The target is a SLOG family protein.

Target sequence: MEQYLTRRITDGINYLYSNNVRTFLTGGAIGFDALAAKAVLKCRESRSDIRLIVVMPCQDQTKGWGQSDIDAHELINRLADGAICPSERYYSGCMHQRNRILVDNSSTCICYLTQTEGGTAYTVNYARVKGLSVFNLAKGKKHSIISKTHL

Starting binder sequence: MYYYFKFRGMRITFNKKIPFKEMALQILKIVAKGPNINVEDIESPESFQKALEKAEKELEEKEKQ

Backbone model:
């Protein structure tokens, strides 16, 4: 699943790049956020004008995470071009504020949304109301596996 | 290595390997949307800090109205 999602995220990044998008914002969370951040950084290796900005809800976002997730978060932040952290500590609402920053400063949302309720669903609905193009990788057809002729 | 800044309780970090003006302008648009910012003034960490201080004062003034 992760390799499939990474491929689809990478295809999305390349599409947006061909449409003159250079700056990508991610939320710093475990899971899809981390996978998307890694895909942006990989694309930046060959397209050096790509920028990654991590927007974290609070400085103690990793509190309670497993060490491998903390290590990944730290690596992503070390490699990112910039970071914004709106709050020193967790408070009720900091996740929503972080998500509004992401949406309010973007034209396109790439997401993995499987549920009708929760923080991701709220954020994707907010993105739609704000007029963002939304690419939900949990829906839609699999691209046919393009049989490769190596050239 | 990184530049570090604070703005209204936010921590802002830039990677030093990036053209400073480019990143400073992008971050400023994200965090300080109200004030007009003279882009010619943002060439250094000191000028960016001054721009953040100006934006903070302007936002505080709006909140009092």
């Amino acid at each position: 699943m992760e390799q499939y999602l990474t491929r689809r995220i990478t295809d999305g990044i390349n599409y947006l790049y061909s449409n003159n998008v250079r700056t990508f914002l991610t939320g710093g969370a475990i899971g899809f956020d981390a996978l998307a951040a890694k895909a942006v950084l990989k694309c930046r290796e060959s397209r050096s004008d790509i920028r990654l900005i991590v927007v974290m809800p609070c400085q103690d976002q990793t509190k309670g995470w497993g060490q491998s997730d903390i290590d990944a978060h730290e690596l992503i932040n070390r490699l990112a071009d910039g970071a914004i952290c709106p709050s020193e500590r967790y408070y009720s609402g900091c996740m929503h504020q972080r998500n509004r920053i992401l949406v309010d400063n973007s034209s396109t949302c790439i997401c993995y949304l499987t549920q009708t309720e929760g923080g991701t669903a709220y954020t994707v609905n907010y993105a739609r109301v704000k007029g963002l193009s939304v690419f939900n990788l949990a829906k839609g057809k699999k691209h046919s596996i393009i049989s490769k002729t190596h050239l | 290595m990184y530049y570090y800044f604070k703005f209204r309780g936010m921590r802002i970090t830039f990677n030093k390997k990036i053209p400073f003006k480019e990143m400073a302008l992008q971050i400023l648009k994200i965090v300080a949307k109200g004030p007009n910012i003279n882009v010619e003034d943002i060439e250094s960490p000191e000028s960016f800090q001054k721009a953040l201080e100006k934006a903070e004062k302007e936002l505080e003034e709006k909140e009092k109205q």

All structures and binding outcomes here are computed, not measured.

The first variant is I12→Q + V31→Y. In the binder's second strand, I12 grazes target A83, while V31, in its first helix, rests against target I84. Predicted affinity falls sharply, and the starting design remains the running best. The variant cannot be placed reliably on the target. Both swaps put more polar side chains near nonpolar target residues, and either could be responsible.

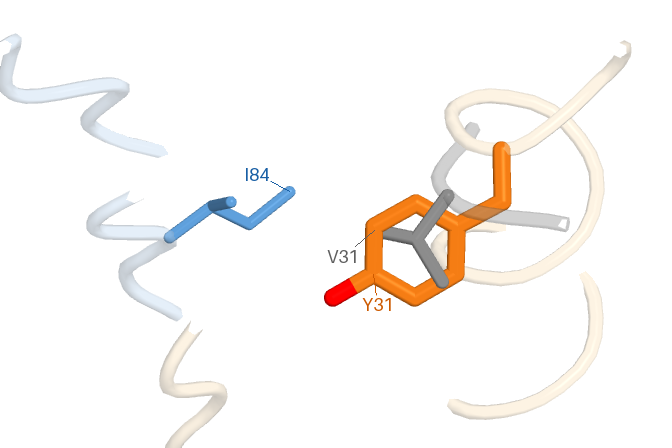
V31→Y beside target I84, with the old side chain gray, the new one orange and the target's residues blue. Throughout, dashed lines are the polar contacts of just the one model drawn; only those that persist from model to model count as bonds in the text.

Next comes I18→V, in a binder loop where isoleucine lies against target R51 and D81. Computed binding goes up, making this the running best. Valine keeps both neighbors, although binder Y2 stops packing against target R78, and binder M23 against target R51. A side chain shorter by one carbon may fit more easily, but the contacts do not explain the gain.

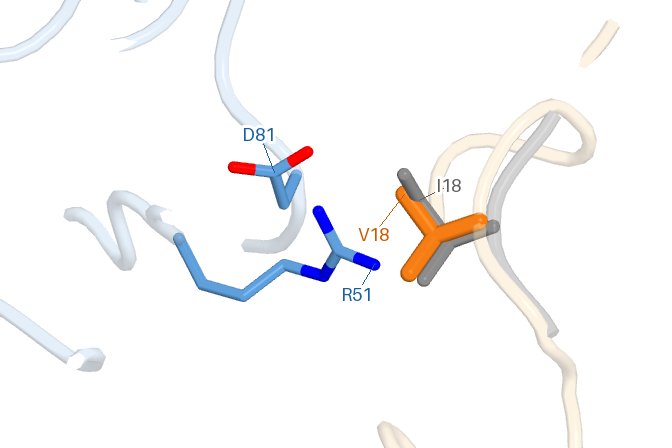
I18→V with target R51 and D81.

In G9→K + M10→W, the binder's loop glycine skims target C85 and P86, and the second-strand methionine leans on target P86. The pair is predicted to bind better and is carried forward. W10 spreads across target I84, C85, P86 and I101, whereas K9 makes only glancing contact. Binder R11 gains a salt bridge to target E88, and binder I12 and M23 settle against target I84 and R51, respectively; binder N15 loses its hydrogen bond to the backbone of target A80. The broad indole ring plausibly buries more nonpolar surface, though its effect cannot be separated from the lysine's.

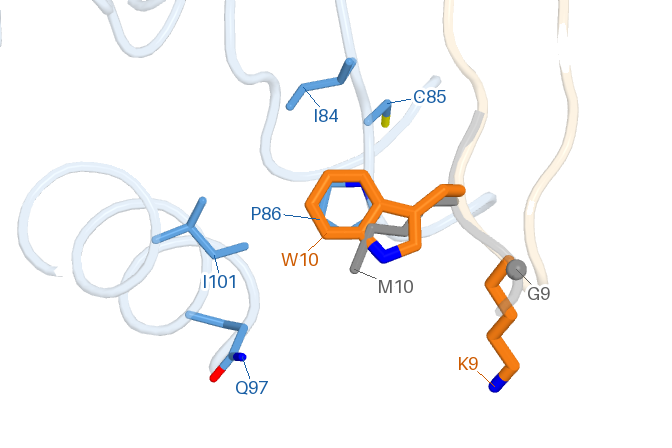
M10→W and G9→K with target I84, C85, P86, Q97 and I101.

Y2→R + T13→S alters the binder's first and second strands. Y2 hydrogen-bonds to the backbone of target R78, and T13 pairs backbone to backbone with target A83. The calculation favors this variant, and it becomes the running best. R2 bonds to the backbone of target N77, R78 and A80, while S13 preserves the pairing. Arginine suits the exposed carbonyl oxygens near the end of a helix, a possible reason for the gain, although serine may contribute too.

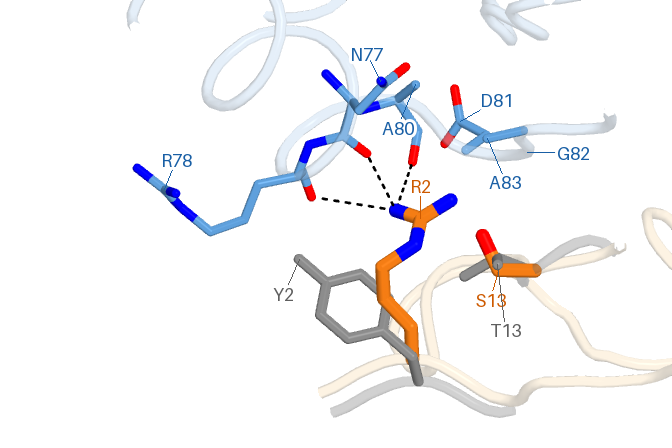
Y2→R and T13→S with target N77, R78, A80 and A83.

Consider R11→W + I12→M + S13→M, all in the binder's second strand. R11 pairs with the backbone of target C85, touches target Q59 and forms the salt bridge to E88. I12 meets target I84, and S13 pairs with target A83. The variant underperforms badly in silico and is dropped. No dependable binding arrangement emerges. Losing the charge or crowding the paired strands could account for this.

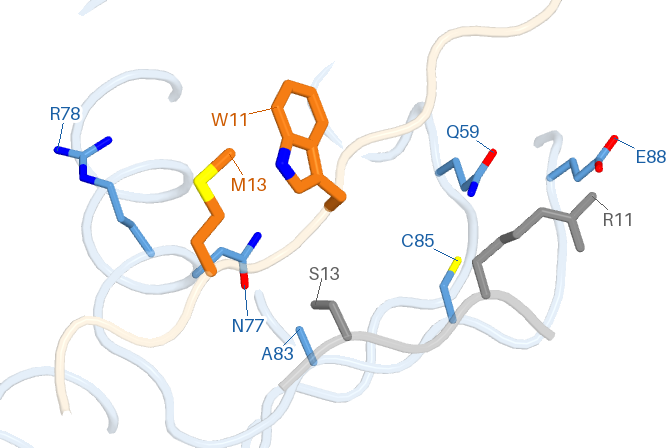
R11→W and S13→M overlaid on the earlier design's pose, with target Q59, A83, C85 and E88.

I12→M on its own replaces the strand isoleucine that meets target I84. Computed binding goes down steeply, so I12 stays. Again there is no trustworthy model of the complex, and this swap alone could explain the preceding result. Methionine is also hydrophobic, which suggests that shape matters here: it is longer and more flexible than isoleucine, whose branched side chain suits a strand.

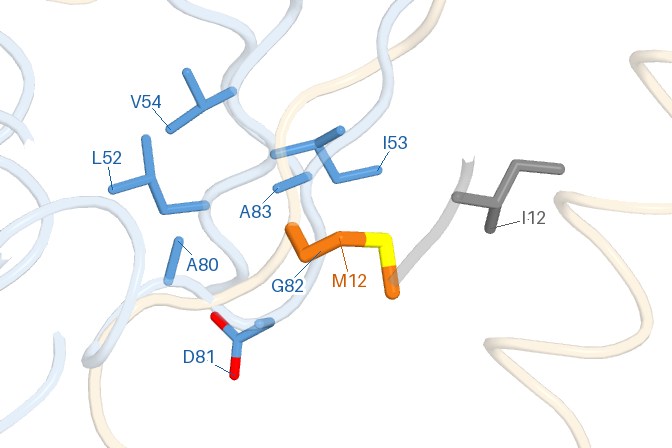
I12→M overlaid on the earlier design's pose, with target I53, D81, G82 and A83.

With V18→F, the swap is at the binder loop valine that sits against target R51 and D81. Predicted affinity falls, and valine is retained. The ring touches the same residues and adds no new partner. Since valine is favored over both isoleucine and phenylalanine, this spot seems to prefer a compact side chain.

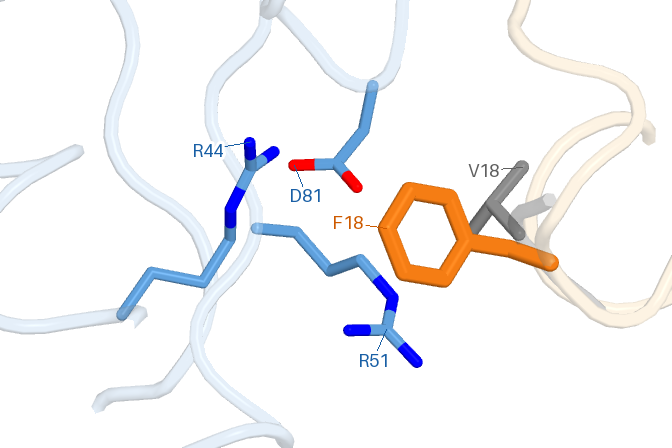
V18→F with target R44, R51 and D81.

The variant N15→Y + V31→K changes a second-strand asparagine, which touches target D81 and pairs with its backbone, and a helix valine now only brushing target I84. It is predicted to bind much worse and is set aside. Y15 keeps the D81 contacts and K31 makes a backbone hydrogen bond with target N105, but the binder shifts. Its W10 loses packing against target C85, and its R11 against target E88. Added bulk, or a charge near nonpolar surface, may displace the interface.

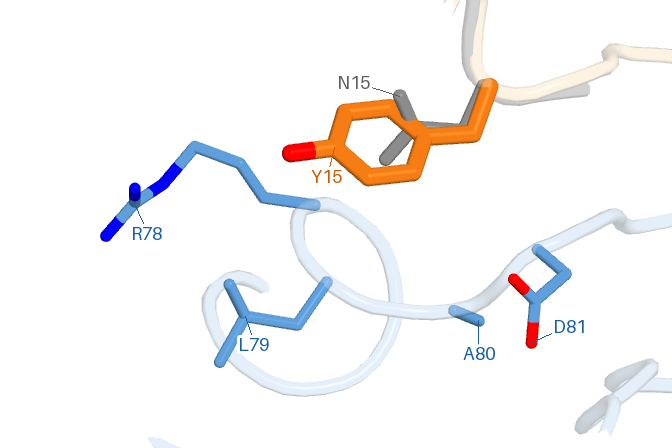
N15→Y with target R78, L79, A80 and D81.

R11→K + I30→H replaces the strand arginine that engages target Q59, C85 and E88, along with a first-helix isoleucine lying on target I84 and N105. The pair is disfavored by the calculation, leaving the running best unchanged. K11 keeps Q59 and the backbone pairing but loses E88, despite its positive charge. H30 touches target L25 and hydrogen-bonds to N105 but leaves I84, and binder W10 loses target C85. The new hydrogen bond apparently does not repay these losses.

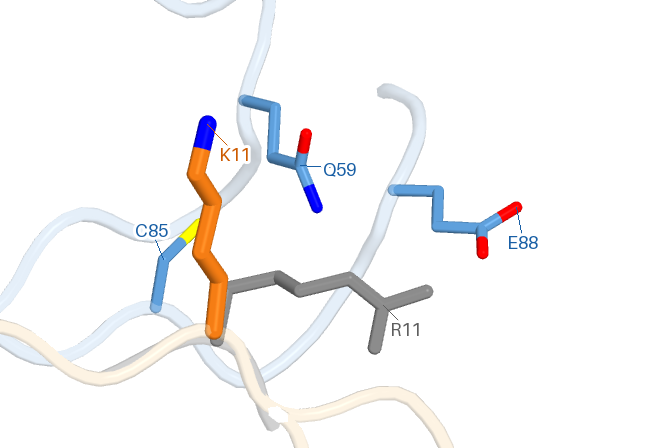
R11→K with target Q59, C85 and E88.

In I12→H, histidine takes the place of the binder isoleucine adjoining target I84. Predicted affinity falls a long way, and the swap is discarded. The bound position is too uncertain to read contacts from. A polar ring probably substitutes poorly for a branched hydrocarbon in this setting.

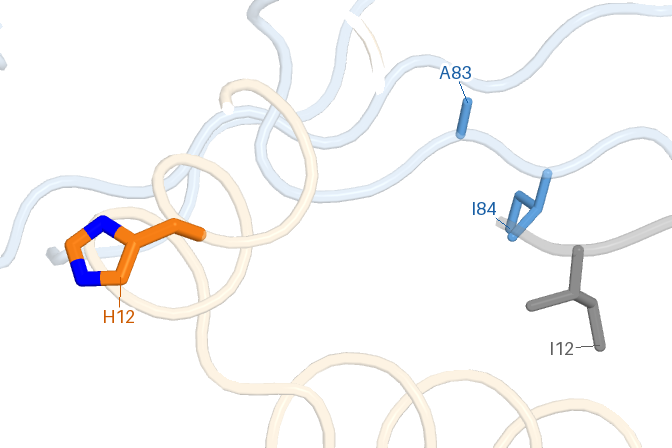
I12→H overlaid on the earlier design's pose, with target A83 and I84.

W10→Y exchanges aromatic rings where the binder's tryptophan covers target I84, C85, P86 and I101. Computed binding is essentially unchanged, and the running best keeps W10. Tyrosine reaches all of these but C85, while packing against target I84 passes from binder I12 to binder V31. Either ring appears able to cover this patch.

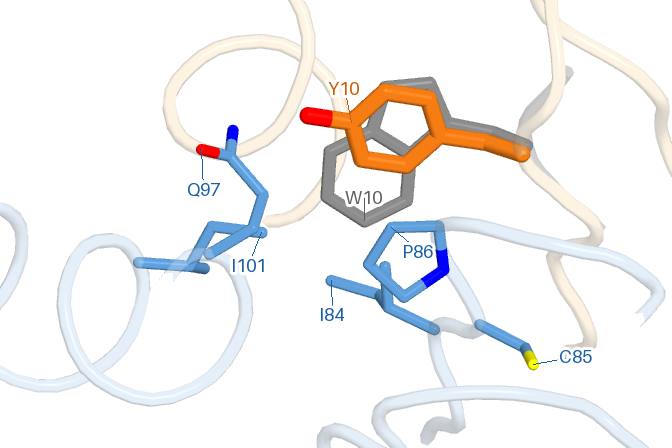
W10→Y with target I84, C85, P86, Q97 and I101.

Now take R2→L + Q26→N. Binder R2 bonds to the backbone of target N77, R78 and A80, and Q26, in the first helix, touches and hydrogen-bonds to target T23. This variant is predicted to bind worse and is not kept. L2 finds no lasting partner, N26 only skims target T23 and I53, and binder R11 loses its hold on target E88. Leucine's side chain cannot donate hydrogen bonds and asparagine has less reach than glutamine, so both swaps may carry a cost.

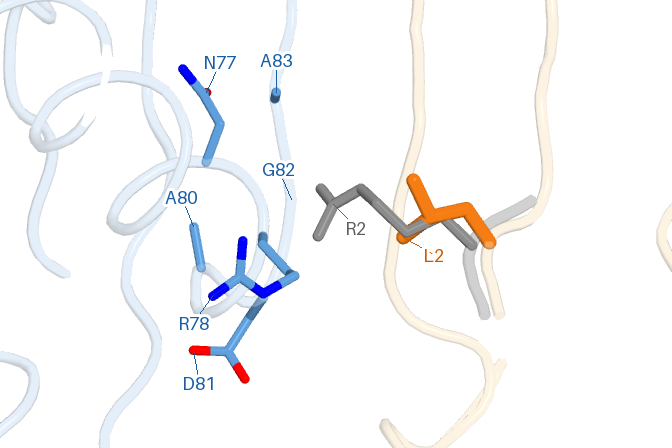
R2→L with target N77, R78, A80 and D81.

R11→I + F14→E acts on the binder's second strand, where R11 engages target Q59, C85 and E88, and F14 lightly contacts target D81 and G82. The calculation strongly disfavors the pair, and the running best stands. No credible complex is found. Glutamate could be repelled by target D81 or unsettle the binder's own fold, and isoleucine cannot form a salt bridge.

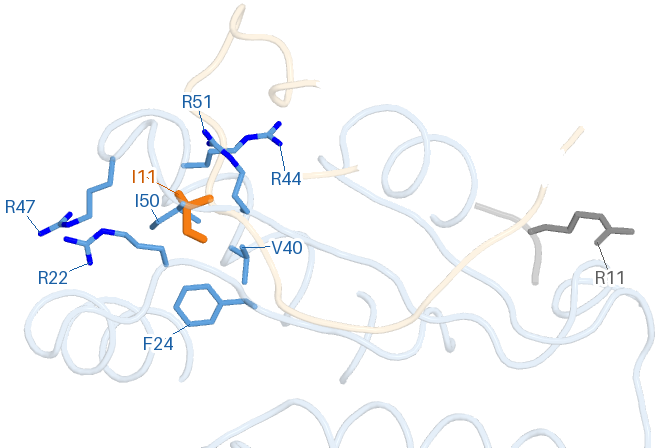
R11→I overlaid on the earlier design's pose, with target R22, F24, V40, R44, R47, I50 and R51.

In I30→F + S44→T + F48→L, only I30 starts with steady target partners, I84 and N105. S44 lies in a binder loop and F48 in the second helix. Predicted affinity rises, and all three swaps enter the running best. F30 spans target L25, I53, I84, I101 and N105, while T44 and L48 stay off the interface. Binder F14 gains packing against target I53 and G82; binder W10 loses it against target C85, and binder R11 against target Q59 and E88. Fuller coverage of the hydrophobic patch by F30 is a likely explanation, though the other swaps could act through the fold.

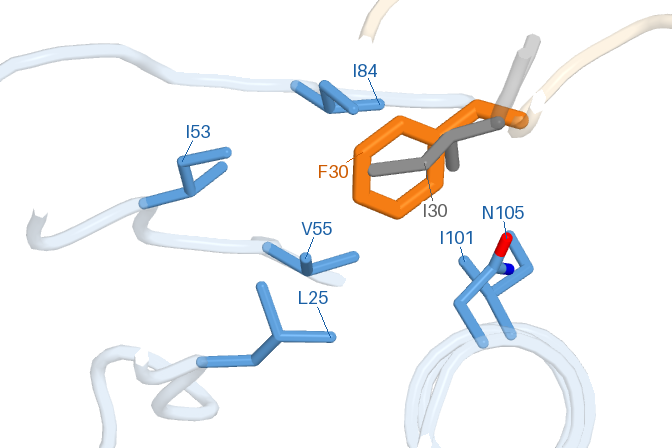
I30→F with target L25, I53, V55, I84, I101 and N105.

Q26→I + F30→Q changes the binder's first helix, where Q26 hydrogen-bonds to target T23 and F30 covers the patch just described. Computed binding goes down, and neither swap is adopted. I26 touches T23 without the hydrogen bond. Q30 keeps target I84 and bonds to N105, but gives up L25, I53 and I101. Binder V18 and E22 gain packing against target R51. As with histidine at position 30, a polar bond to N105 seems insufficient to offset what is lost.

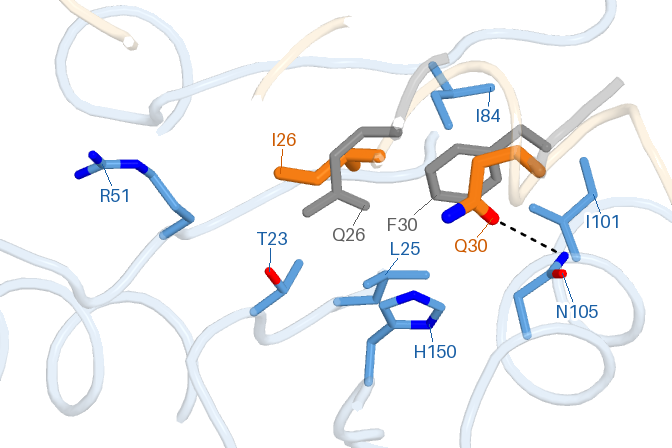
F30→Q and Q26→I with target T23, L25, I84, I101 and N105.

For R11→P + F14→E, the binder's starting contacts are R11's backbone pairing with target C85, now its only steady link, and F14's packing against target I53, D81 and G82. The variant is predicted to bind far worse, so the running best holds. Its placement on the target is unresolved. Proline lacks the backbone NH used in strand pairing, and glutamate brings a charge to a partly nonpolar, partly acidic site; either might disrupt the interface.

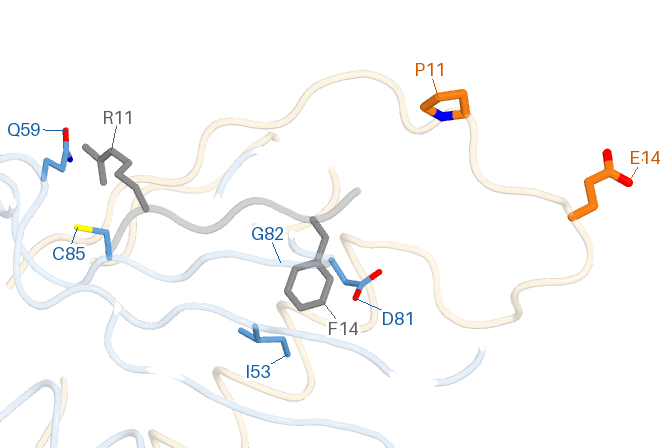
R11→P and F14→E overlaid on the earlier design's pose, with target I53, Q59, D81, G82 and C85.

R11→L + K29→L removes positive charges from the binder's second strand and first helix. R11 pairs with target C85, and K29 hydrogen-bonds to the backbone of target H150. In silico the variant underperforms by a wide margin and is left behind. It yields no reliable bound structure. Leucine can still pair through its backbone, so the cause may lie in lost side-chain bonding or altered charge, but there are no contacts to settle this.

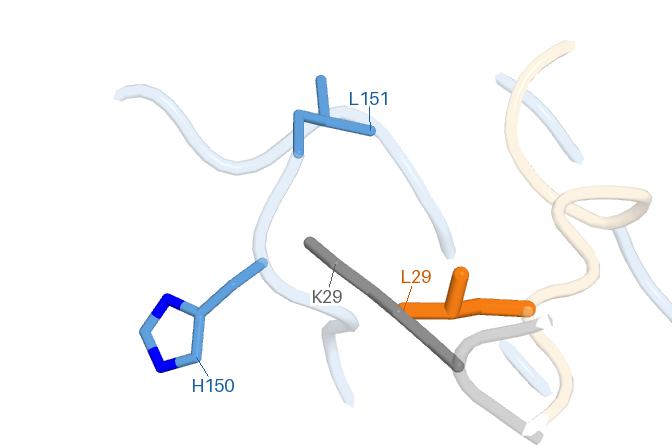
K29→L overlaid on the earlier design's pose, with target H150 and L151.

I12→F + S13→Y puts rings in the binder's second strand, where I12 meets target I84 and S13 pairs with target A83. Predicted affinity falls, and the pair is not carried forward. F12 still reaches I84, and Y13 keeps the pairing while adding packing against A83 and a hydrogen bond to target Q59. Binder R11 regains its salt bridge to target E88, and binder Q26 reaches target I53. However, binder F30 loses I53, and binder R2 loses its bond to target A80. The rings may nudge the binder away from more valuable contacts.

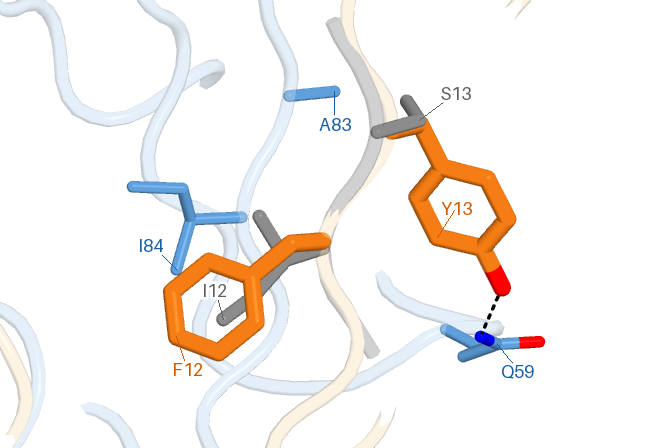
S13→Y and I12→F with target Q59, A83 and I84.

The best design overall carries Y2→R + G9→K + M10→W + T13→S + I18→V + I30→F + S44→T + F48→L. It is predicted to bind far better than the start, and its interface is modelled with confidence.

Final binder sequence: MRYYFKFRKWRISFNKKVPFKEMALQILKFVAKGPNINVEDIETPESLQKALEKAEKELEEKEKQ

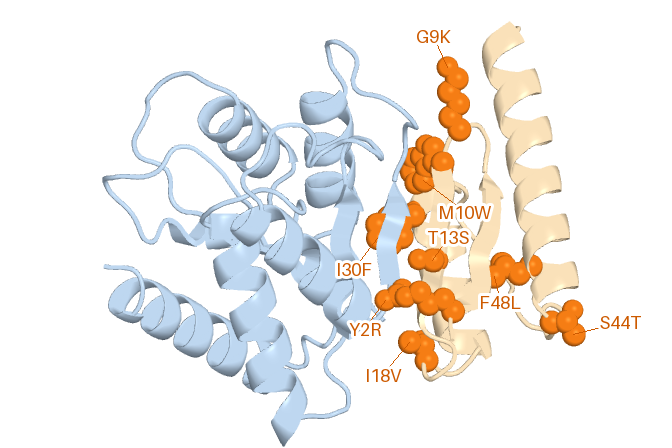
The whole final complex, with the target pale blue, the binder pale orange and side chains that differ from the start as orange spheres.

Against this target, the predictions favor a binder strand whose positions 11, 13 and 15 pair with the backbone of target C85, A83 and D81. Beside it, they favor nonpolar coverage of the surface around target I84. Tryptophan or tyrosine serves at binder position 10, isoleucine at 12, and phenylalanine at 14 and 30, with F30 reaching across target L25, I53, I84 and I101. A compact valine is preferred at binder position 18.

Around this core, the favored design has long polar side chains: R2 bonds to the backbone of target N77 and A80, E22 forms a salt bridge with target R51, Q26 bonds to target T23, and K29 to the backbone of target H150. Arginine is also the safest choice at binder position 11, even though the final model lacks its salt bridge. Every variant replacing it is disfavored, but each carries other swaps too.

The clearest predicted liabilities in the binder, each seen alone, are methionine or histidine at 12 and phenylalanine at 18. Combined swaps argue more tentatively against proline in the pairing strand, glutamate at 14, polar residues at 30, and tyrosine or lysine at 31. In these predictions, an added hydrogen bond does not make up for disturbed packing across the hydrophobic core.